# A minibinder against a DUF177 domain-containing protein

A phenylalanine flanked by a lysine and an arginine on one loop gave this site its most distinctive feature: an aromatic ring amid positive charge. The target was a DUF177 domain-containing protein from an Acholeplasmataceae bacterium, possibly a single domain of it, and the binder was a helical protein of 66 residues. All structures and binding effects described here were computed, not measured.

Target sequence: MKWTLFELEKLNQIDETIHHYEVPDGYDDLLSITNIKVTGNVNTLPEGFEFILTVKADLLMACAYSAREVHVPLSFEMDLLFGNNEDADYELTNPLELDEIILGNILVEKPFRVIHPEEKNRKFEVEKEPHPAFAELADLVKEE

Starting binder: SLAAFRARARELFRSRPEPDLFRPQFAVLYVAEQFLFGSGDFSDEEIRRELRELFKELAREAQRAQ

Modelled complex:
Amino acid sequence: MKWTLFELEKLNQIDETIHHYEVPDGYDDLLSITNIKVTGNVNTLPEGFEFILTVKADLLMACAYSAREVHVPLSFEMDLLFGNNEDADYELTNPLELDEIILGNILVEKPFRVIHPEEKNRKFEVEKEPHPAFAELADLVKEE
Amino acid sequence: SLAAFRARARELFRSRPEPDLFRPQFAVLYVAEQFLFGSGDFSDEEIRRELRELFKELAREAQRAQ
């Protein structure tokens, strides 16, 4: 999902389907992100653009207890304010690219863990080990 | 505090030596998620609110680094 600033001035509505996003390294219990539907409006502002969007996506996640696949339909709204001033949430660039911002919002809104219905009597939690490249960040968390 | 954690996470984001391999905005977001949910000290709403604000900051920093 990418536009030049010239194209953005003519754009007032979004209705796009993205077939998949690659899952970032580290999210081992998120198996796939597919059928991403992005709909909404684009408002031109004096110093930028505002996207008011509804995102729907199909997530496939691994059960925390058994690693069985769980289908997770996700739906949420987001307001993306682009500009180069301090009030904006995101930097206004040319071209403007939304894919990584959409992906990041999906990662924030997804459930932290899922449990397959057949695992309702679980007695302990599955722990995840940090990826070695994340060790510095994990050490910061542990030093709390 | 969540604010202190967020500030430290941003500092580590800027110091990552291999940003393209792990796309630092997602790496930091992942660690923050694990810490906040794993602690048991916060409601889901509190955590998602902090993660939304953290991601906005990380994403904007990533855009500026390009």

The binder's first helix lay against the target's C-terminal region. Its second and third helices met the target helix carrying E100 and V108, along with the loop bearing that phenylalanine, F112. The third also reached the target loop around Y90 and E91. Each mutant was built from, and compared with, the best design so far, called the reference. Mutations always refer to binder residues.

## The third helix and the loop at position 20

For the Q63->W mutant, predicted affinity declined. Near the end of the third helix, glutamine had touched target E91 and hydrogen-bonded to its backbone. Tryptophan kept these contacts and spread over target F82, Y90, T93 and I101. However, binder R60 lost its backbone hydrogen bonds to target G83 and N85 and its contact with A88, suggesting that the ring gained surface at a neighbor's expense.

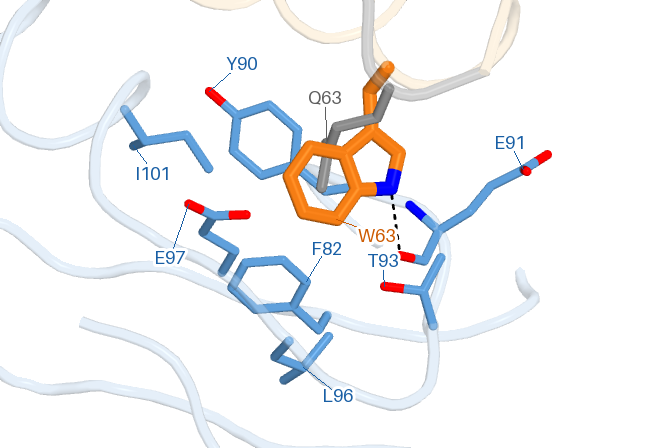
Q63->W near target F82, Y90, E91 and I101, with the old side chain gray, the new one orange and target residues blue. These views use one predicted model apiece and draw its polar contacts as dashes; the text goes by what most predictions agree on, which may be fewer bonds.

Built from the same reference, L51->Y was predicted to be a far weaker binder. Leucine, midway along the third helix, had rested against target V108, whereas tyrosine found no lasting partner. Binder Y30 also lost its hydrogen bond to the target's G26 backbone, and binder Q34 left F112. A long, hydroxyl-tipped ring probably fitted poorly in a space suited to leucine.

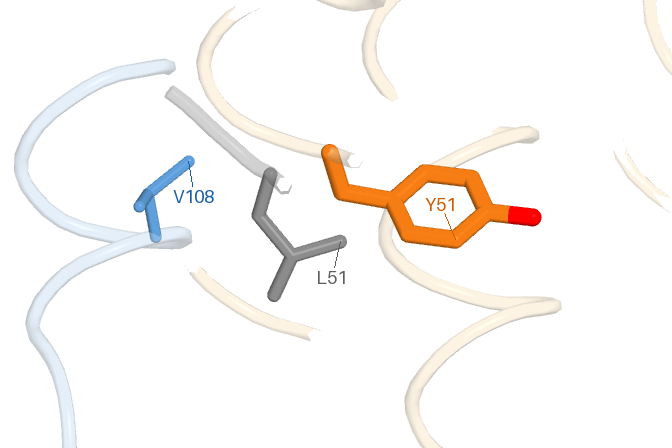
L51->Y beside target V108.

Versus the reference, D20->T was predicted to be the stronger binder. Neither side chain at this loop position touched the target steadily. Elsewhere, binder D44 and I47 reached target F112 and binder F37 reached R113, while binder L12 and Q34 lost contact with L137 and F112, respectively. Removing a negative charge may have helped against an acidic target, or the loop may have settled differently. This mutant became the reference.

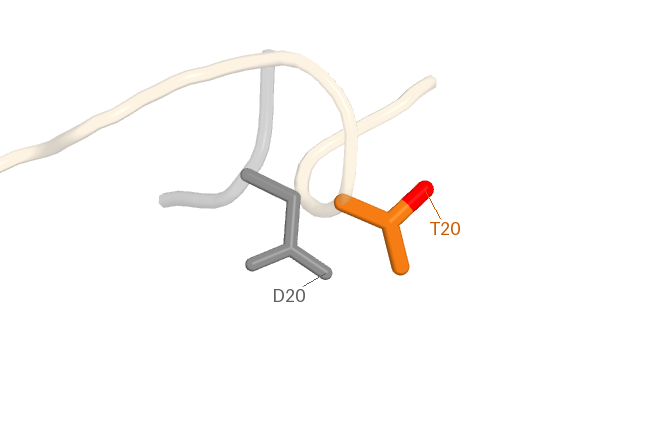
D20->T, with no target residue near enough to draw.

Carrying R48->W, the binder was expected to attach far less firmly. This third-helix arginine had hydrogen-bonded to the backbone of target V108 and K110 while lying against V108, E109 and F112. The mutant could not be placed reliably, so its contacts were unknown. Arginine can offer several hydrogen-bond donors to the carbonyls exposed where a helix ends, a role tryptophan probably could not fill.

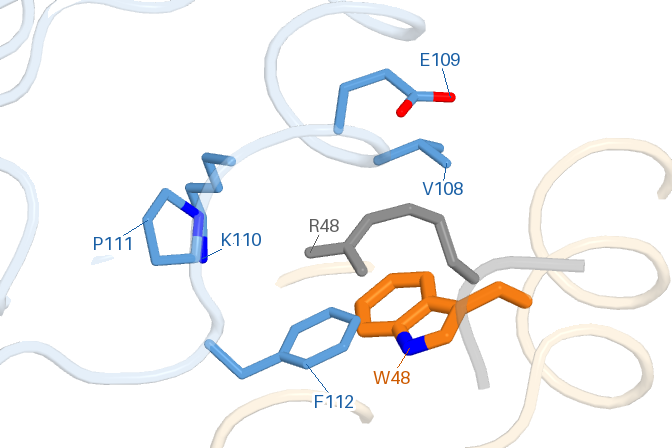
R48->W near target V108, E109, K110 and F112, with the mutant laid onto the earlier design's pose.

Q63->W was tested again, now alongside T20, and the computed verdict was a large loss. Tryptophan retained glutamine's hydrogen bond to the target's E91 backbone and touched F82, Y90, T93, L96, E97 and I101. Binder R60 again let go of target G83, N85 and A88, this time bonding to the D89 backbone. The repetition strengthened the inference that bulk here disturbed the arginine.

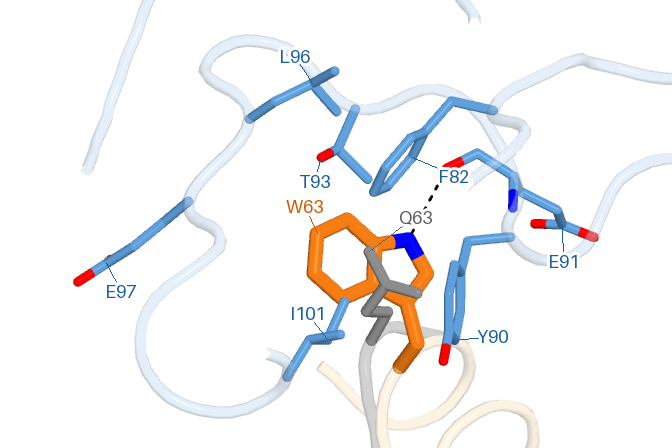
Q63->W among target F82, Y90, T93, L96, E97 and I101.

The predicted binding of R52->Y paralleled that of the reference. On the third helix, arginine had formed a salt bridge with target E109. Tyrosine hydrogen-bonded to that glutamate and leaned against target N105 and V108, apparently compensating for the lost charge pair. The mutation was not kept.

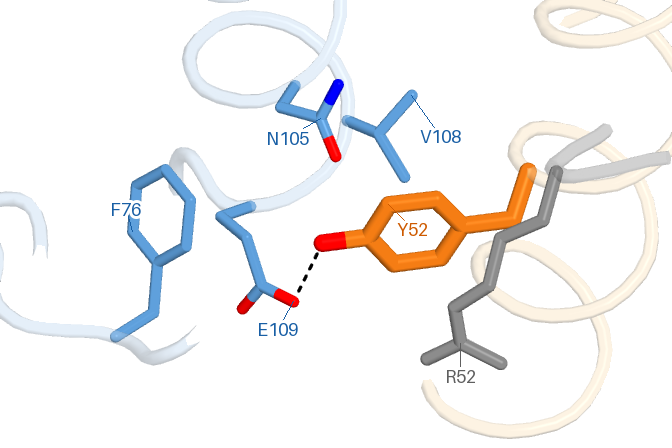
R52->Y near target N105, V108 and E109.

With I47->V, modelled affinity fell. Isoleucine, early in the third helix, had reached target F112, but valine, shorter by one carbon, made no steady contact. Binder D44 and R48 also lost F112, and F37 lost R113. New contacts from binder L12 to target L137 and binder A27 to target F134 seemingly did not make up the difference.

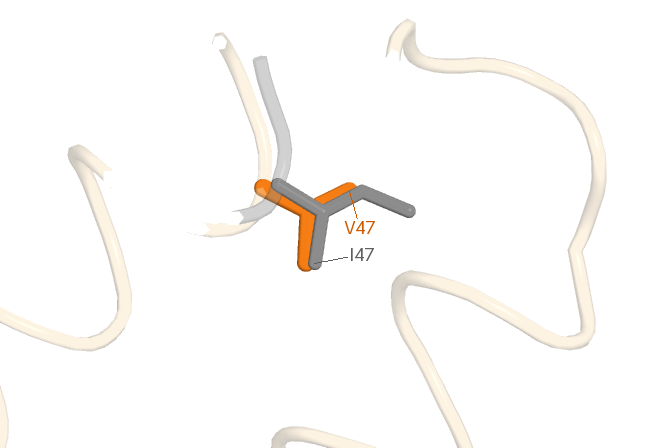
I47->V, with the old binder laid onto the new pose and no target residue close enough to show.

The K56->W mutant emerged from the prediction as a much weaker binder. This third-helix lysine had lain along target D89 and Y90 and formed a salt bridge with D89. No dependable placement was found for the mutant. Tryptophan plausibly cost both the complementary charge and the flexibility needed to fit beside this acidic loop.

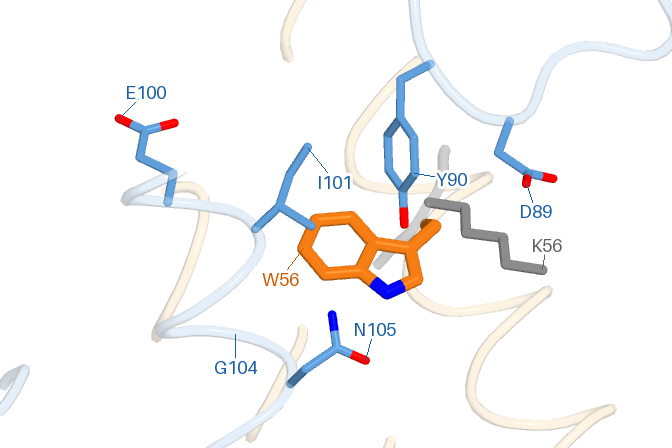
K56->W near target D89, Y90, I101 and N105.

## The second helix and the arginine at position 60

Compared with the reference, Q25->A was predicted to bind more strongly. Glutamine on the second helix had hydrogen-bonded to target E100, while alanine had no steady contact. Binder R23 also lost its salt bridge to E100, and binder F22 moved against that residue. Exposed polar pairs often contribute little because water competes for them, so alanine's preference for helices or the repositioned F22 may have mattered more. The new reference carried T20 and A25.

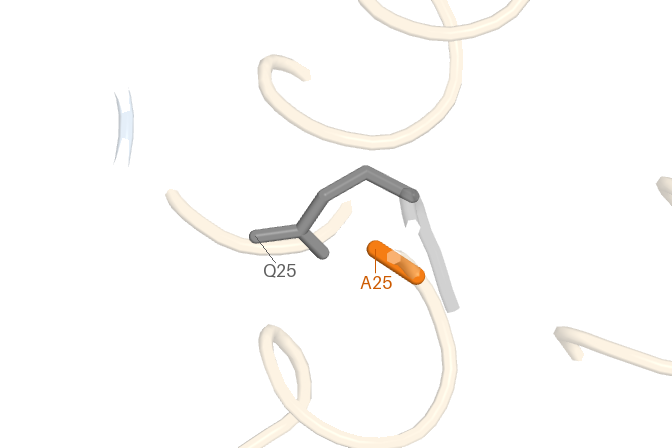
Q25->A, with the old binder laid onto the new pose and no target residue within drawing range.

With L21->I, the binder was expected to attach about as firmly as before. Neither isomer maintained contact with the target from the start of the second helix, consistent with a neutral exchange. Leucine stayed.

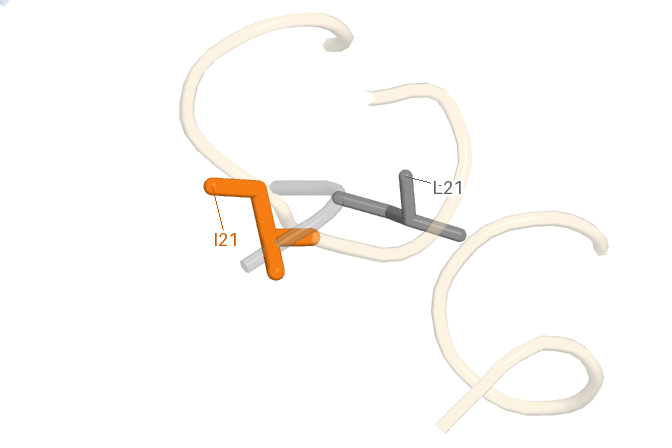
L21->I, with no target residue close enough to appear.

For L29->T, the computed verdict was a large loss. Leucine on the second helix had pressed against target V108. Threonine still touched it and added a hydrogen bond to target Y27, but the binder shifted. Its F26 lost target P24, E100 and L103, while its L21 reached E100 and I101 and its F22 reached P24. The smaller, polar side chain probably failed to hold the helix in its former seat.

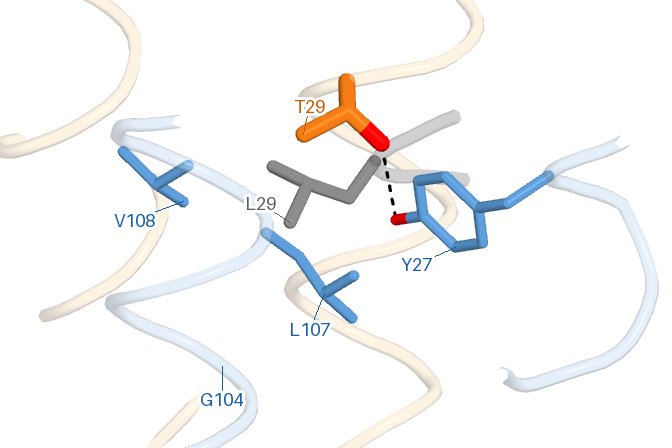
L29->T near target Y27, G104, L107 and V108.

In predicted binding, R60->F underperformed the reference. From the third helix, arginine had hydrogen-bonded to the backbone of target G83, N85 and A88 and formed a salt bridge with E91. Phenylalanine retained only surface contact with Y90 and E91. Lacking donors and charge, it could not replace that polar network, the same one disturbed by tryptophan at position 63.

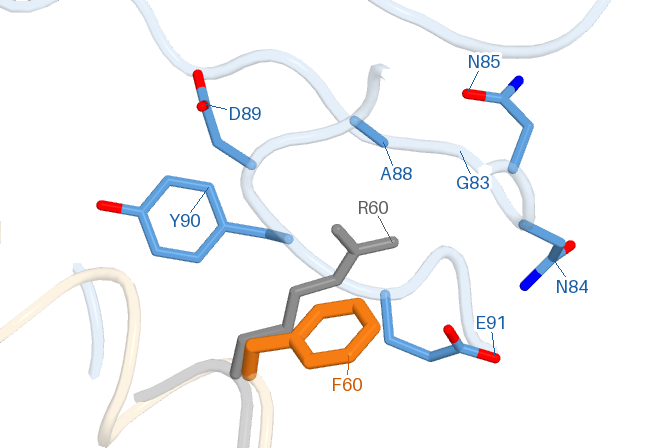
R60->F near target G83, N85, A88, Y90 and E91.

## The two ends of the second helix

For F37->L, predicted affinity held steady. Late in the second helix, phenylalanine had touched target F112 and R113. Leucine kept only F112, while binder F22 gained contact with target I101. An aliphatic side chain appeared sufficient here, though the mutation was not adopted.

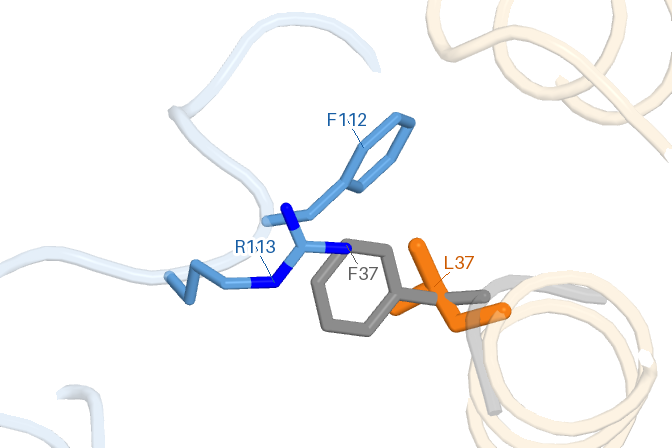
F37->L beside target F112 and R113.

F37->D, made from the same reference, was modelled as the weaker binder. Aspartate formed a salt bridge with target R113 but gave up F112, and binder F22 again reached target I101. Set beside the leucine result, this suggested that covering the target's ring was worth more than pairing with its arginine.

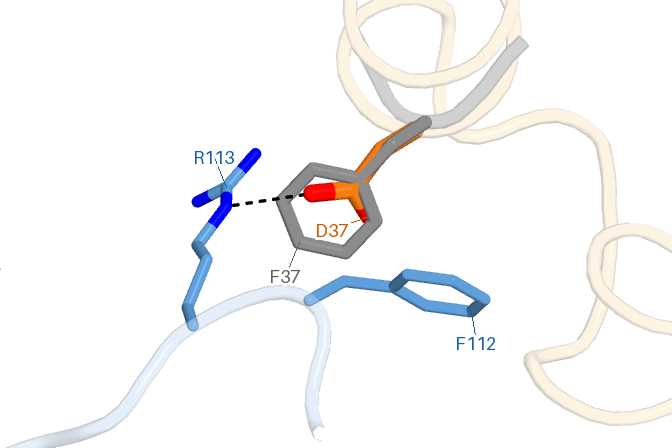
F37->D beside target F112 and R113.

Versus the reference, F22->T was predicted to bind more weakly. Near the start of the second helix, phenylalanine had rested on target E100. Threonine kept that contact and added a hydrogen bond, and binder F26 gained target G104. Farther away, binder D44 and I47 lost target F112 and binder F37 lost R113. The new bond may have been a poor substitute for the ring's broad surface.

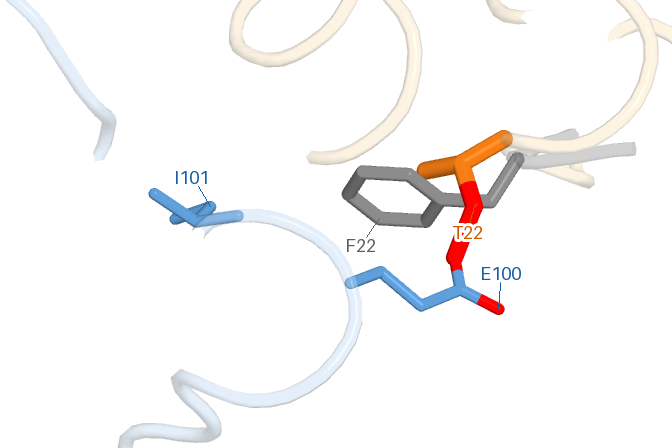
F22->T near target E100 and I101.

Bearing F37->P, the binder was expected to hold the target much less firmly. Like leucine, proline kept target F112 and lost R113. Binder F22 gained target I101, F35 gained P130, and F26 formed a backbone hydrogen bond to Y27. These contacts did not explain the drop. Proline lacks a backbone amide hydrogen and may have distorted the helix.

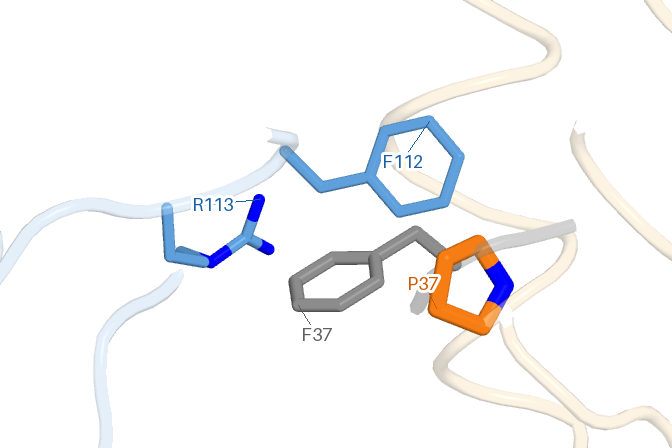
F37->P beside target F112 and R113.

## The margins of the interface

The computed verdict on S15->V was neutral, and it was not retained. Neither residue at this first-helix position touched the target steadily. Binder Q34 gained target F112, while D44 and I47 lost it and F37 lost R113. Those same losses had accompanied I47->V and F22->T, so they alone were unlikely to explain either decline.

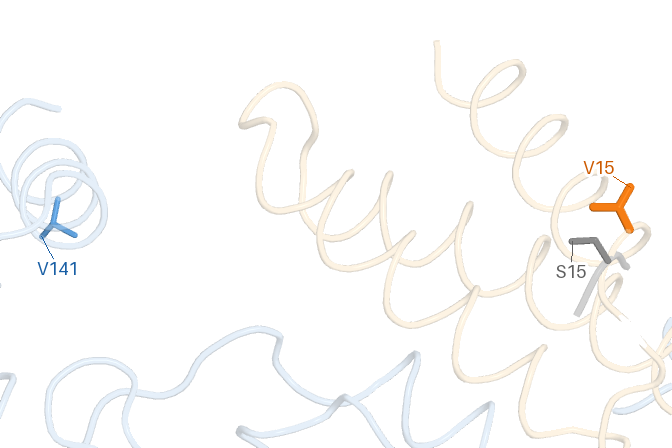
S15->V near target V141.

G38->N roughly matched the reference in predicted binding. Glycine at the end of the second helix had no steady contact, and asparagine only grazed target R113. On the binder's first helix, F5, R8 and L12 gained target L137, L140 and A133, respectively, without evident benefit. Glycine stayed.

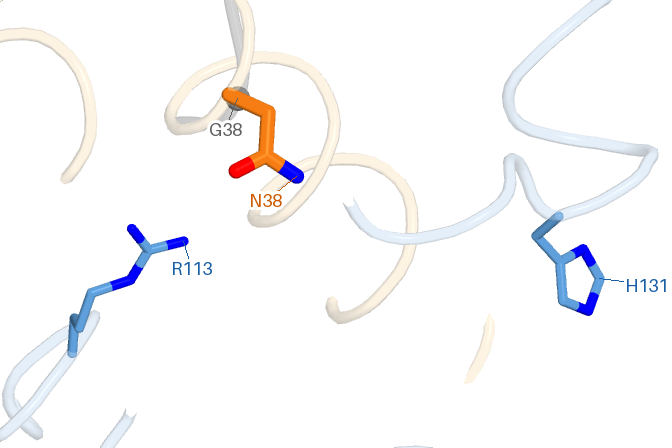
G38->N near target R113 and H131.

For R8->I, predicted affinity decreased. This first-helix arginine had no steady target contact in the reference, and neither did isoleucine. The contacts around target F112 and R113 changed just as they had with the neutral S15->V, leaving the decline unexplained. Isoleucine may have suited the helix or its exposed surface less well.

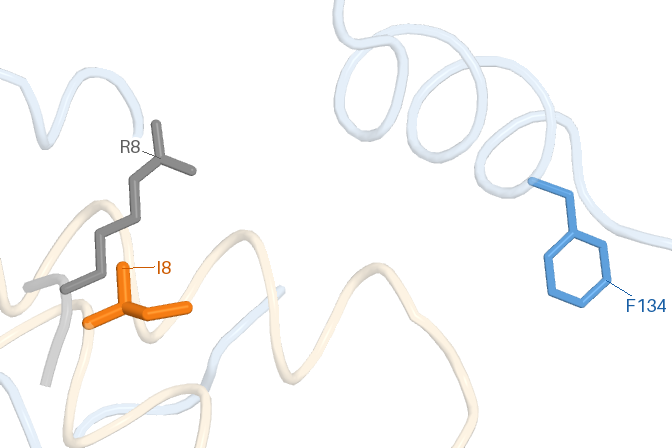
R8->I near target F134.

## The whole interface

The best design carried D20->T and Q25->A. It was predicted to bind far better than the starting design, with a confidently modelled interface, although neither new side chain steadily touched the target.

Final binder: SLAAFRARARELFRSRPEPTLFRPAFAVLYVAEQFLFGSGDFSDEEIRRELRELFKELAREAQRAQ

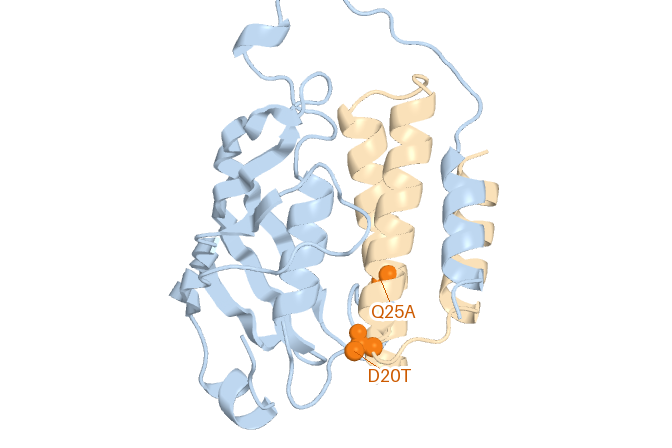
The final complex, with the target pale blue, the binder pale orange and side chains that differ from the start as orange spheres.

At the nonpolar center, the predictions favored leucines at binder positions 29 and 51 against target V108. Around target F112, they favored isoleucine at 47 and phenylalanine or leucine at 37, and beside target E100 they preferred phenylalanine to threonine at 22. Binder F26, Y30 and F55 supplied further aromatic contacts, and binder E33 paired with target K110, but these positions were never varied.

For the target's exposed backbone and acidic residues, the predictions favored long, basic side chains: binder R48 at the backbone of V108 to K110, K56 at D89, and R60 in the loop from G83 to E91. Position 52 accepted arginine or tyrosine, and alanine was preferred to glutamine at 25.

The predictions argued against aromatic replacements at binder positions 48, 51, 56, 60 and 63, threonine at 29, aspartate or proline at 37, valine at 47 and isoleucine at 8. Overall, they favored well-fitted nonpolar side chains and intact arginine-to-backbone bonds over added bulk or an isolated new polar contact.